# A minibinder against Nitrogen regulation protein C from Alcaligenaceae

Target sequence: MKTNSFNKKQATEKHVKANKADEENKLTNKNRPFTMDLMTNREREIFLLIKKGLTSKECAIALDLSVRTVEVHRTNLIQKYNVKNIVELVFRINQEERIKNKHP

Starting binder: MSIRERIRAEIRRFLRRVKREFGGDEEFFRFLRNMAKEDARNIAGDGSEEEFLEALKAVMDEYLKIMRALQ

This is the structural model for those sequences.
Amino acid sequence: MKTNSFNKKQATEKHVKANKADEENKLTNKNRPFTMDLMTNREREIFLLIKKGLTSKECAIALDLSVRTVEVHRTNLIQKYNVKNIVELVFRINQEERIKNKHP
Amino acid sequence: MSIRERIRAEIRRFLRRVKREFGGDEEFFRFLRNMAKEDARNIAGDGSEEEFLEALKAVMDEYLKIMRALQ
């Protein structure tokens, strides 16, 4: 399927050029499962500490990272899962785990 | 009531509502409290404690919306 035939006129204009890569990632990520399997090792370490209640500063100390690096990983998680914030991600991951536990 | 007392009261009210509607343990409540404060400070920046309180209320309302939608 070539988007070119339809894209040249109008349909590909839904792929707005200015932020096309970011918007496409956002759209394709809408159906991603809410599992930790999609996380990098560093993202998982940070995510698990956040679930325990650590702030970004506390995560940075625990992992010997800068606060900025922790915040970059948080932003990457938010973008990867297309969620509004890390709280939504925690809640969606927890809910997915509840579903798995009901159907072991 | 001082601004700091108002902040504590809003957080307490929020966590009581979360506990009533969703349950949870102290680890989860600590997570929510710390994250709401961090998000609110990021929104308010160098703003006043009143601006922080307004950001905090908005953040906690958004958290409730998310959790309710997922139940």

All structures and binding effects described here are predicted by computation, and none has been measured.

## Around the target's Val87 and Phe91

Round 1 applies Phe28Ile/Tyr63Lys to the starting binder and is predicted to weaken binding greatly. In the starting design, Phe28 on the binder's second helix rests against the target's Phe91, while Tyr63 on its third helix covers the target's Val87. The variant has no reliable placement on the target, so there are no new contacts to read. A lysine charge beside a hydrophobic valine could be costly, but the two edits cannot be separated. The starting design remains the current lead.

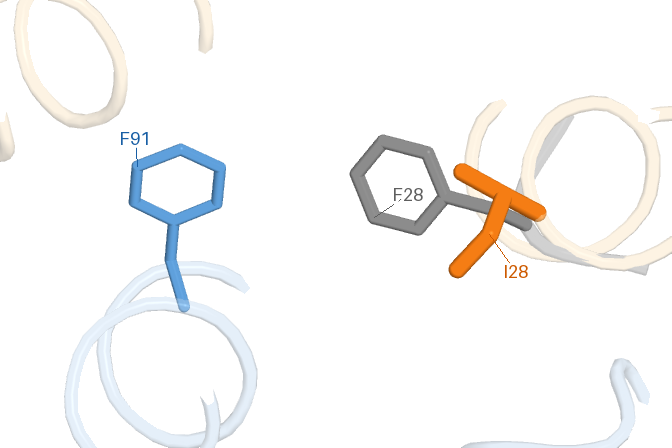
Phe28Ile near the target's Phe91, with the variant laid onto the earlier pose, the old side chain in gray, the new one in orange and target residues in blue. The close-ups each come from a single predicted structure, whose polar contacts are dashed; the text goes by what most predictions agree on, which may be fewer bonds.

With Met35Asn/Val59Ile in round 2, predicted affinity is higher, and both edits carry forward. Met35, on the second helix, lies against the target's Ile86 and Val87. The shorter Asn35 only grazes those two and the target's Arg74, and the binder's Glu38 loses its salt bridge to that arginine. Position 59, on the third helix, makes no lasting target contact with either side chain. These contacts do not explain the gain, though a polar amide may suit the neighborhood of Arg74 better than methionine does.

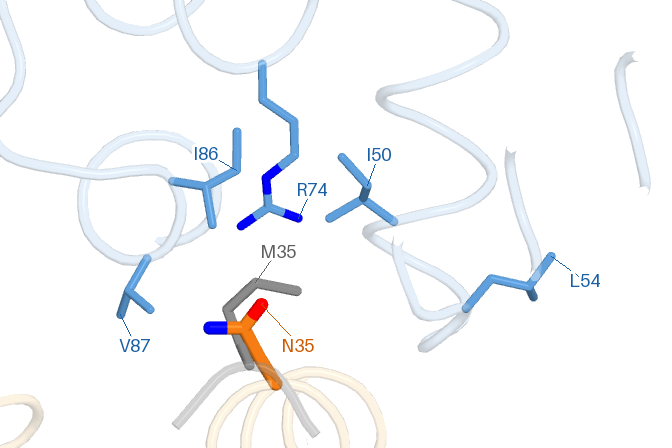
Met35Asn with the target's Ile50, Leu54, Arg74, Ile86 and Val87.

Round 3, Ala69Glu, is predicted to strengthen binding and gives the new current lead. Ala69 on the third helix has no stable target contact, whereas glutamate reaches the target's Arg92 and forms a salt bridge. Elsewhere, the binder's Glu38 regains Arg74 and its Asn35 settles against Val87, while a few contacts are lost, including that of the binder's Phe22 with Phe91. An acid near arginine makes chemical sense, but with so much shifting, the new bridge need not be the cause.

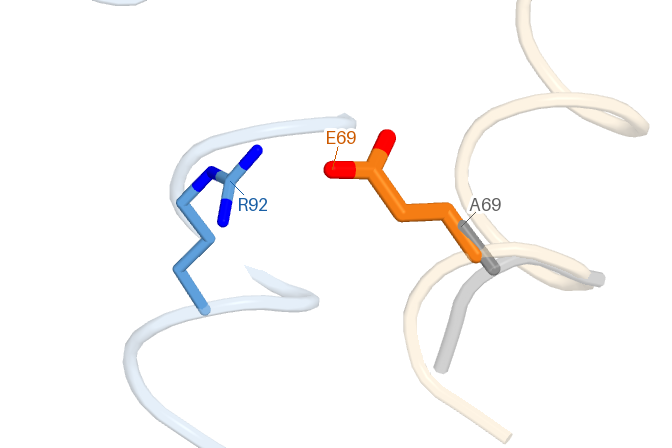
Ala69Glu and the target's Arg92, with the old binder laid onto the new pose.

## The second helix, from the target's Lys52 to Arg74

Glu27Asp, in round 4, is expected to hurt and is dropped. The binder's Glu27 lies against the target's Lys52, and aspartate, with the same charge but one methylene fewer, no longer holds that contact. Shorter reach is a possible explanation, although one peripheral contact is thin evidence for a length requirement.

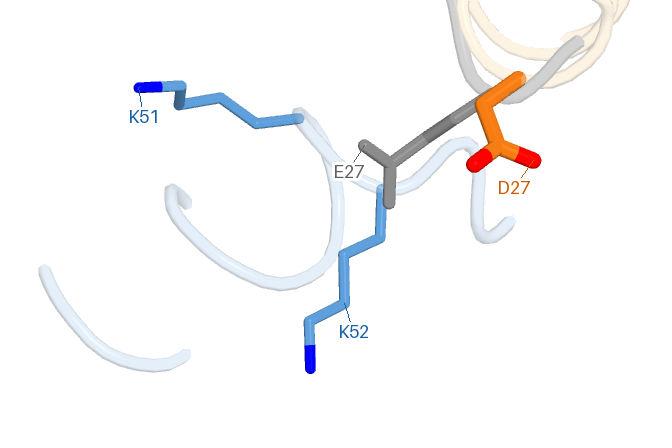
Glu27Asp beside the target's Lys51 and Lys52.

Round 5 brings Arg12Asn/Asn35Gln/Asn42Asp, and predicted affinity rises. All three edits pass into the current lead. The binder's Asn35 hydrogen-bonds to the target's Arg74 and touches Val87, and the longer Gln35 does both while also reaching the target's Ile50. The binder's Leu32 now meets Val87 too, though its Leu70 loses a backbone hydrogen bond to the target's Gln95.

Glutamine seems suited to this mixed surface, with methylenes for the hydrophobic residues and an amide for the arginine. Still, it cannot take sole credit. Positions 12 and 42 have no steady target contact before or after, but their edits make the binder more negative, which could favor a target this rich in lysine and arginine.

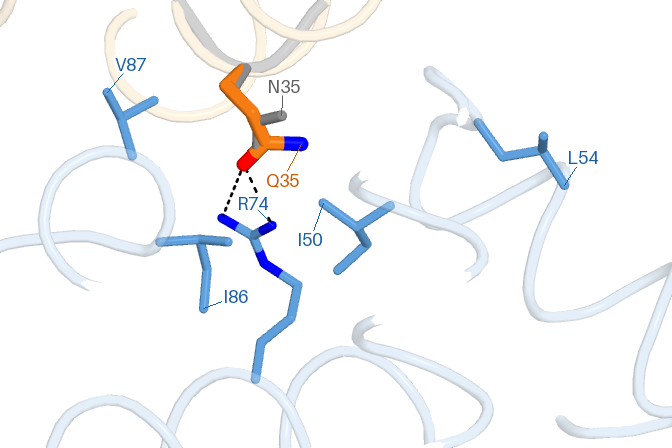
Asn35Gln with the target's Ile50, Leu54, Arg74, Ile86 and Val87.

In round 6, Glu27Asp/Phe28Lys/Glu38Arg leaves predicted affinity about the same, and the current lead stays. The binder's Glu38 touches the target's Thr55, hydrogen-bonds to both the backbone and side chain of Ser56, and pairs with Arg74. Arg38 gives up those interactions and lies against the like-charged Arg74, but finds a salt bridge with the target's Glu71, which may compensate. Lys28 still leans on Phe91, presumably through its aliphatic stem. Asp27 keeps the Lys52 contact this time, so the behavior of that edit appears to depend on context.

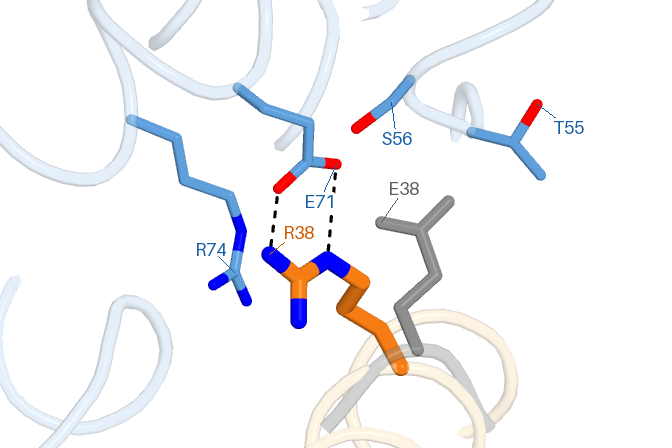
Glu38Arg with the target's Thr55, Ser56, Glu71 and Arg74.

Round 7 tries Glu27Asp/Asn34His/Met67Val, which is predicted to weaken binding and is not kept. The binder's Asn34 hydrogen-bonds to the backbone of Gly53 in a target loop and touches Thr55; histidine retains only the Thr55 contact. Asp27 stays on Lys52, and Val67 on the third helix stays on Phe91. The binder's first helix gains contacts around Phe91, while its Phe31, Leu32 and Gln35 each lose one. The missing hydrogen bond is a plausible cost, but Glu27Asp is also expected to hurt by itself.

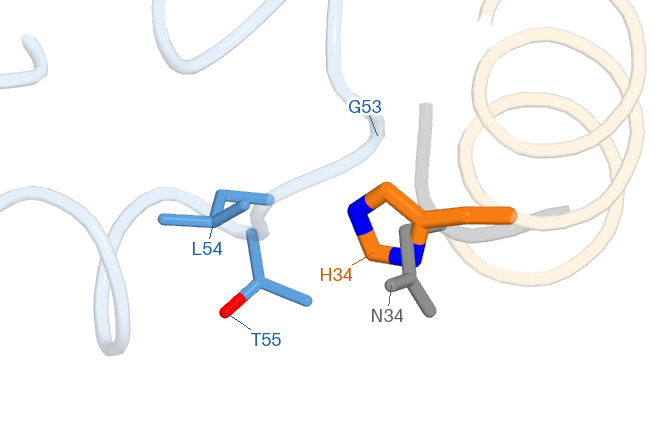
Asn34His beside the target's Gly53, Leu54 and Thr55.

Predicted affinity is essentially unchanged by Gln35Glu/Ile43Glu in round 8, so neither edit is adopted. The binder's Glu35 covers the target's Ile50 and Val87 as glutamine does, and turns the hydrogen bond with Arg74 into a salt bridge. Meanwhile the binder's Asp39 loses its own bridge to Arg74, which suggests that the arginine simply trades one acidic partner for another. Position 43 makes no persistent target contact in either form.

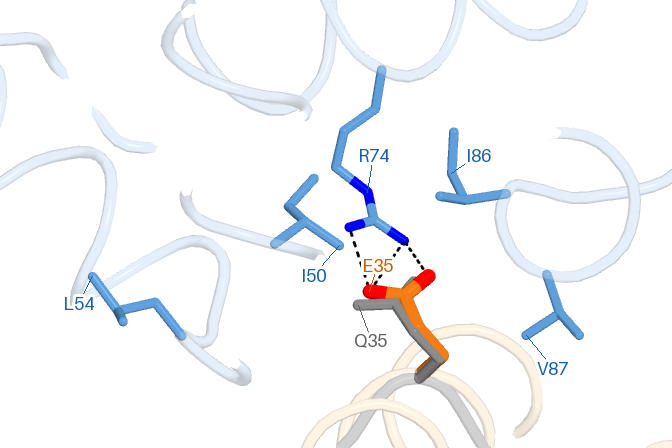
Gln35Glu with the target's Ile50, Leu54, Arg74, Ile86 and Val87.

## The Phe91 surface and the Arg74 site

Round 9 is the single edit Phe28Leu, which is expected neither to help nor to hurt. The binder's leucine rests on the target's Phe91 just as phenylalanine does, so an aromatic ring seems unnecessary here. That shifts suspicion in round 1 toward Tyr63Lys, although the β-branched Ile28 is not tested alone. The current lead keeps Phe28.

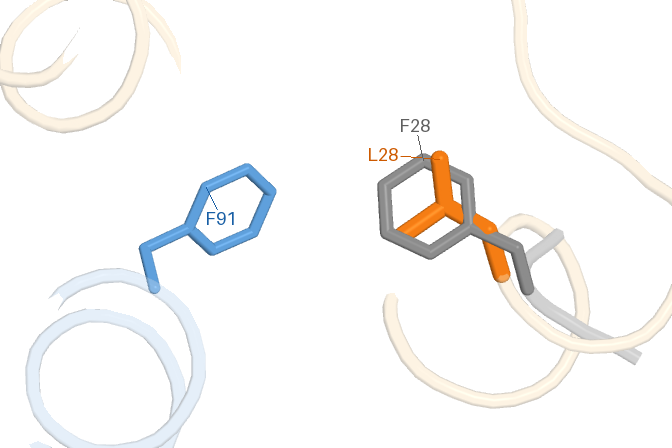
Phe28Leu against the target's Phe91.

Asp39Glu, in round 10, is predicted to weaken binding sharply and is discarded. Asp39, on the binder's second helix, forms a salt bridge with the target's Arg74, whereas Glu39 finds no steady partner. The binder's Gln35 also leaves Ile50 and Val87, and its Asn34 leaves Thr55, while residues 22, 27 and 28 gain contacts. Since round 8 loses the Asp39 bridge at no predicted cost, the likelier reading is that the longer acid unsettles this whole stretch of the interface, with no replacement bridge to offset it.

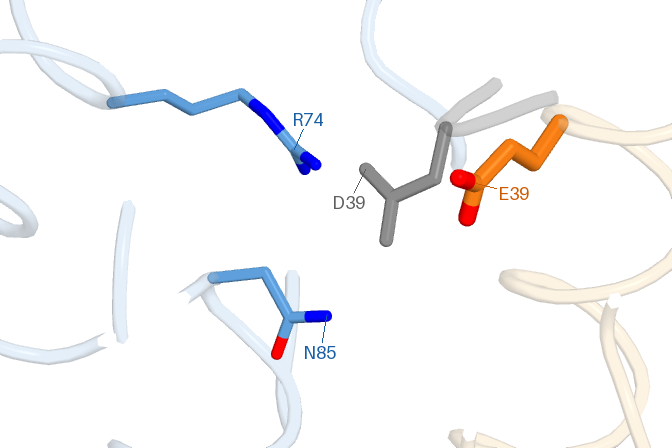
Asp39Glu near the target's Arg74 and Asn85.

## The hydrophobic center and the Ser56 region

Round 11 combines Phe31Arg/Ile66Met/Gln71Glu, and predicted affinity is far lower. In the current lead, the binder's Phe31 sits among the target's Ile50, Lys51, Val87 and Val90, its Ile66 lies on Glu88 and Phe91, and its terminal Gln71 just brushes Phe91 and Arg98. No dependable complex emerges for the variant, which is set aside. Putting a charge into the largely hydrophobic site of Phe31 is the most obvious liability, though the other edits may contribute.

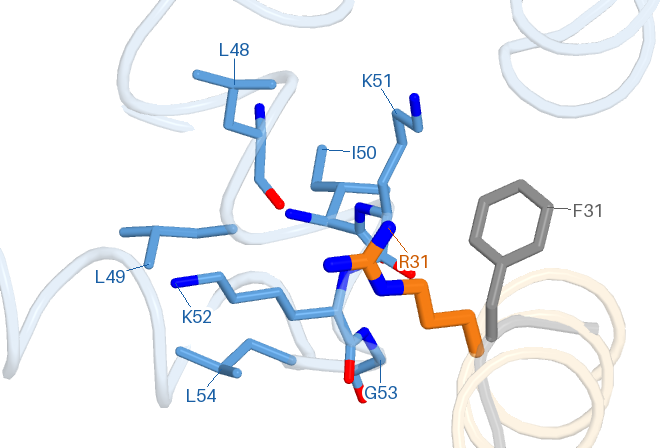
Phe31Arg beside target residues Leu48 through Leu54, with the variant laid onto the earlier pose.

Glu38Val/Glu62Arg/Tyr63Trp, in round 12, is expected to hurt badly and is not carried forward. The model cannot place this variant with confidence, and each edit has a possible cost. Valine at binder position 38 has no polar group for the target's Ser56 or Arg74. Arg62 puts a positive charge where Glu62 pairs with the target's Lys84, and tryptophan adds bulk where Tyr63 fits against the target's Asn85 and Val87. Their individual shares are unknown.

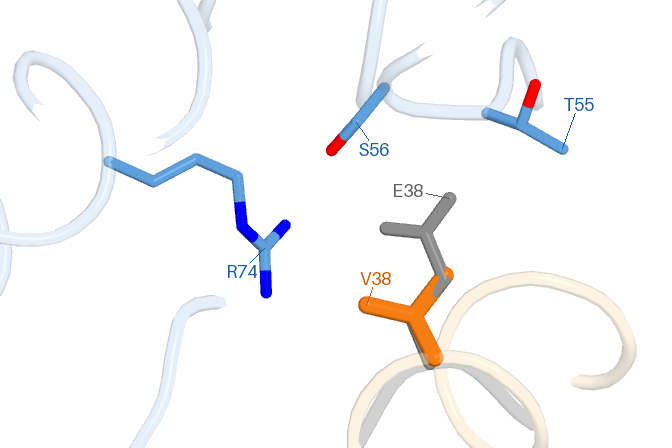
Glu38Val with the target's Thr55, Ser56 and Arg74, the variant laid onto the earlier pose.

For Glu27Ala/Glu38Gln in round 13, predicted affinity holds roughly level, and the current lead stands. The binder's Ala27 only skims the target's Lys51, Lys52 and Gly53, so close contact with Lys52 appears dispensable here. Gln38 loses the salt bridge but still lies along Arg74, keeps a hydrogen bond to Ser56 and adds one to the target's Glu71. An amide both donates and accepts hydrogen bonds, which probably suits a site carrying both charges.

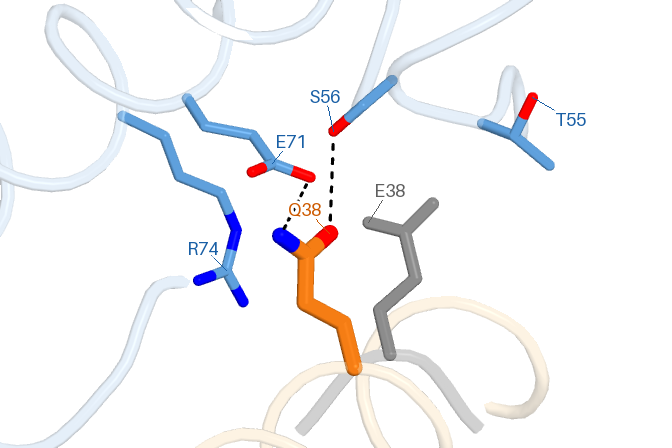
Glu38Gln with the target's Thr55, Ser56, Glu71 and Arg74.

Round 14, Val18Gly/Glu38Lys, brings a large drop in predicted affinity and is rejected. The variant has no trustworthy bound arrangement. Lys38 removes the acid that engages the target's Ser56 and Arg74, yet arginine is tolerated there in round 6, so charge reversal alone is an incomplete explanation. Val18 has no steady target contact, but glycine in its place could destabilize the binder's first helix and its fold.

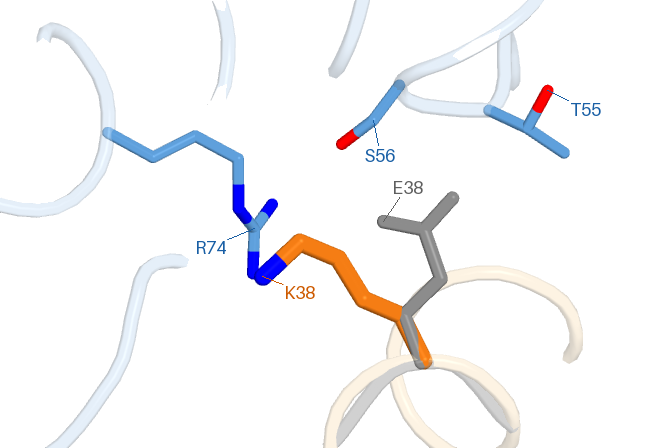
Glu38Lys with the target's Thr55, Ser56 and Arg74, the variant laid onto the earlier pose.

## The rim near Phe91 and the patch near Ile50

Round 15 makes Met67Ile/Glu69Ala, with little change in predicted affinity, and the edits are left behind. The binder's Ile67 takes over methionine's contact with the target's Phe91, one hydrophobic side chain standing in for another. In the current lead, Glu69 no longer holds a steady bridge to the target's Arg92, and alanine makes no contact either. The predicted benefit in round 3 may therefore depend on the surrounding sequence.

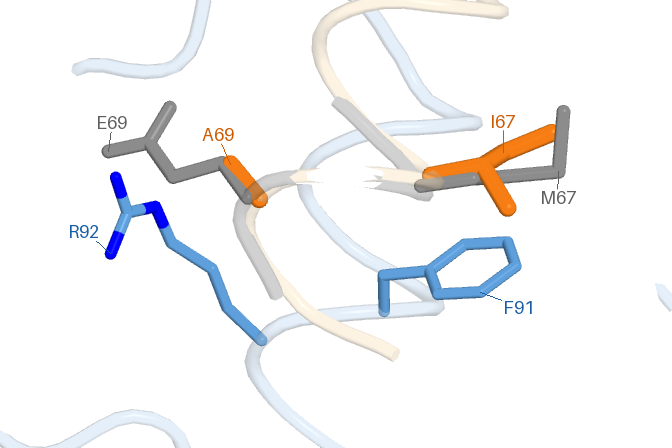
Met67Ile and Glu69Ala with the target's Phe91 and Arg92.

Glu27Ser/Phe31Trp/Glu38His, in round 16, is predicted to weaken binding, so the current lead is retained. The binder's Trp31 keeps the target's Val87 and Val90 and reaches Phe91, but exchanges packing against Ile50 and Lys51 for a hydrogen bond to the Ile50 backbone. His38 hydrogen-bonds to the target's Glu71 and Arg74 but leaves Thr55 and Ser56, and Ser27 loses Lys52. The binder's Arg30 also releases the Lys52 backbone, although its Glu69 regains Arg92. Together these changes suggest that the second helix pulls away from the target's loop, with no single edit clearly responsible.

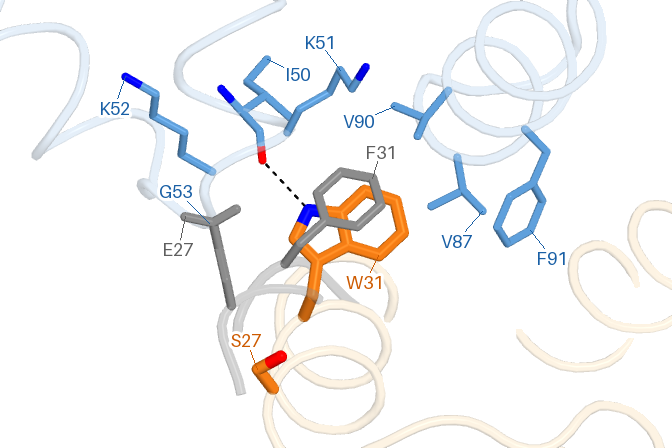
Phe31Trp and Glu27Ser with the target's Ile50, Lys51, Lys52, Gly53, Val87, Val90 and Phe91.

In round 17, Phe28Ala/Gln71Met has no clear effect on predicted affinity and is not adopted. The binder's Ala28 no longer reaches the target's Phe91, while Met71 settles against that ring, which glutamine only grazes. Either the new contact offsets the lost one, or neither matters much.

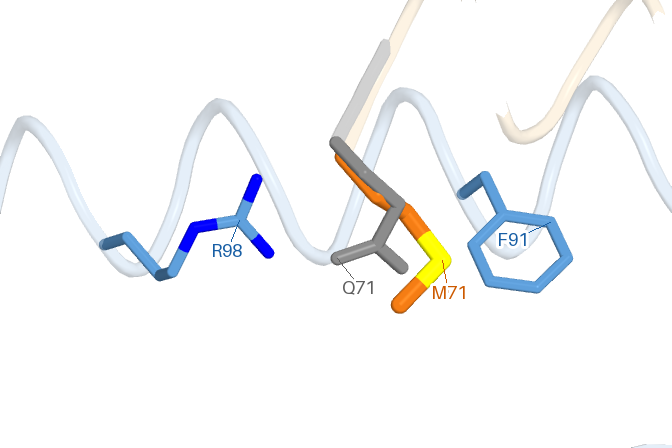
Gln71Met with the target's Phe91 and Arg98.

## The resulting complex

The best design overall comes from round 5 and differs from the start by Arg12Asn/Met35Gln/Asn42Asp/Val59Ile/Ala69Glu. Its predicted affinity is much higher than the starting binder's, and its interface is modelled with confidence.

Final binder: MSIRERIRAEINRFLRRVKREFGGDEEFFRFLRNQAKEDARDIAGDGSEEEFLEALKAIMDEYLKIMRELQ

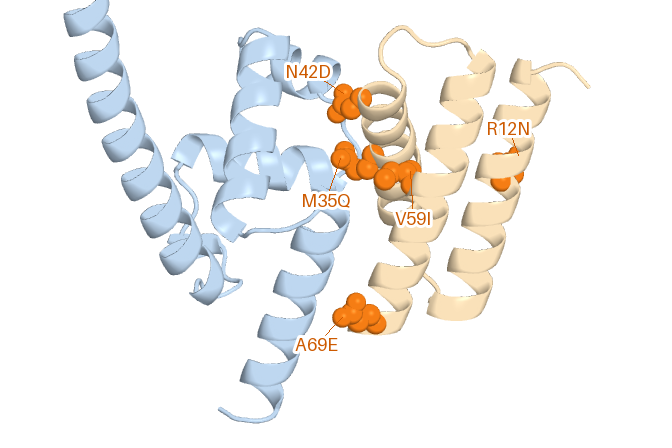
The whole final complex, with the target in pale blue, the binder in pale orange and side chains that differ from the start as orange spheres.

## What this target wants from a binder

The predictions favor hydrophobic coverage of the target's Ile50, Val87, Val90 and Phe91 by the binder's second and third helices. Phe31 and Tyr63 look worth keeping, since every variant replacing either has lower predicted affinity, though always alongside other edits. Leu32, Ile66, Met67 and Leu70 complete this surface, with isoleucine tolerated at 67. Binder position 28 is permissive, accepting leucine and, in combinations, lysine or alanine.

Around the target's Arg74, the models favor polar side chains of suitable length: glutamine or glutamate at binder position 35, and specifically aspartate rather than glutamate at 39. Position 38 accommodates glutamate, glutamine or arginine, each finding polar partners among the target's Ser56, Glu71 and Arg74. The binder's Arg30 and Asn34 hydrogen-bond to the target backbone at Lys52 and Gly53, and its Glu62 pairs with Lys84. Glu69 is a context-dependent extra.

The clearest edits to avoid, on these predictions, are Asp39Glu and, less severely, Glu27Asp. Evidence from combined edits also argues against charge or extra bulk at binder positions 31 and 63, a positive charge at 62, valine, lysine or histidine at 38, histidine at 34, and glycine at 18.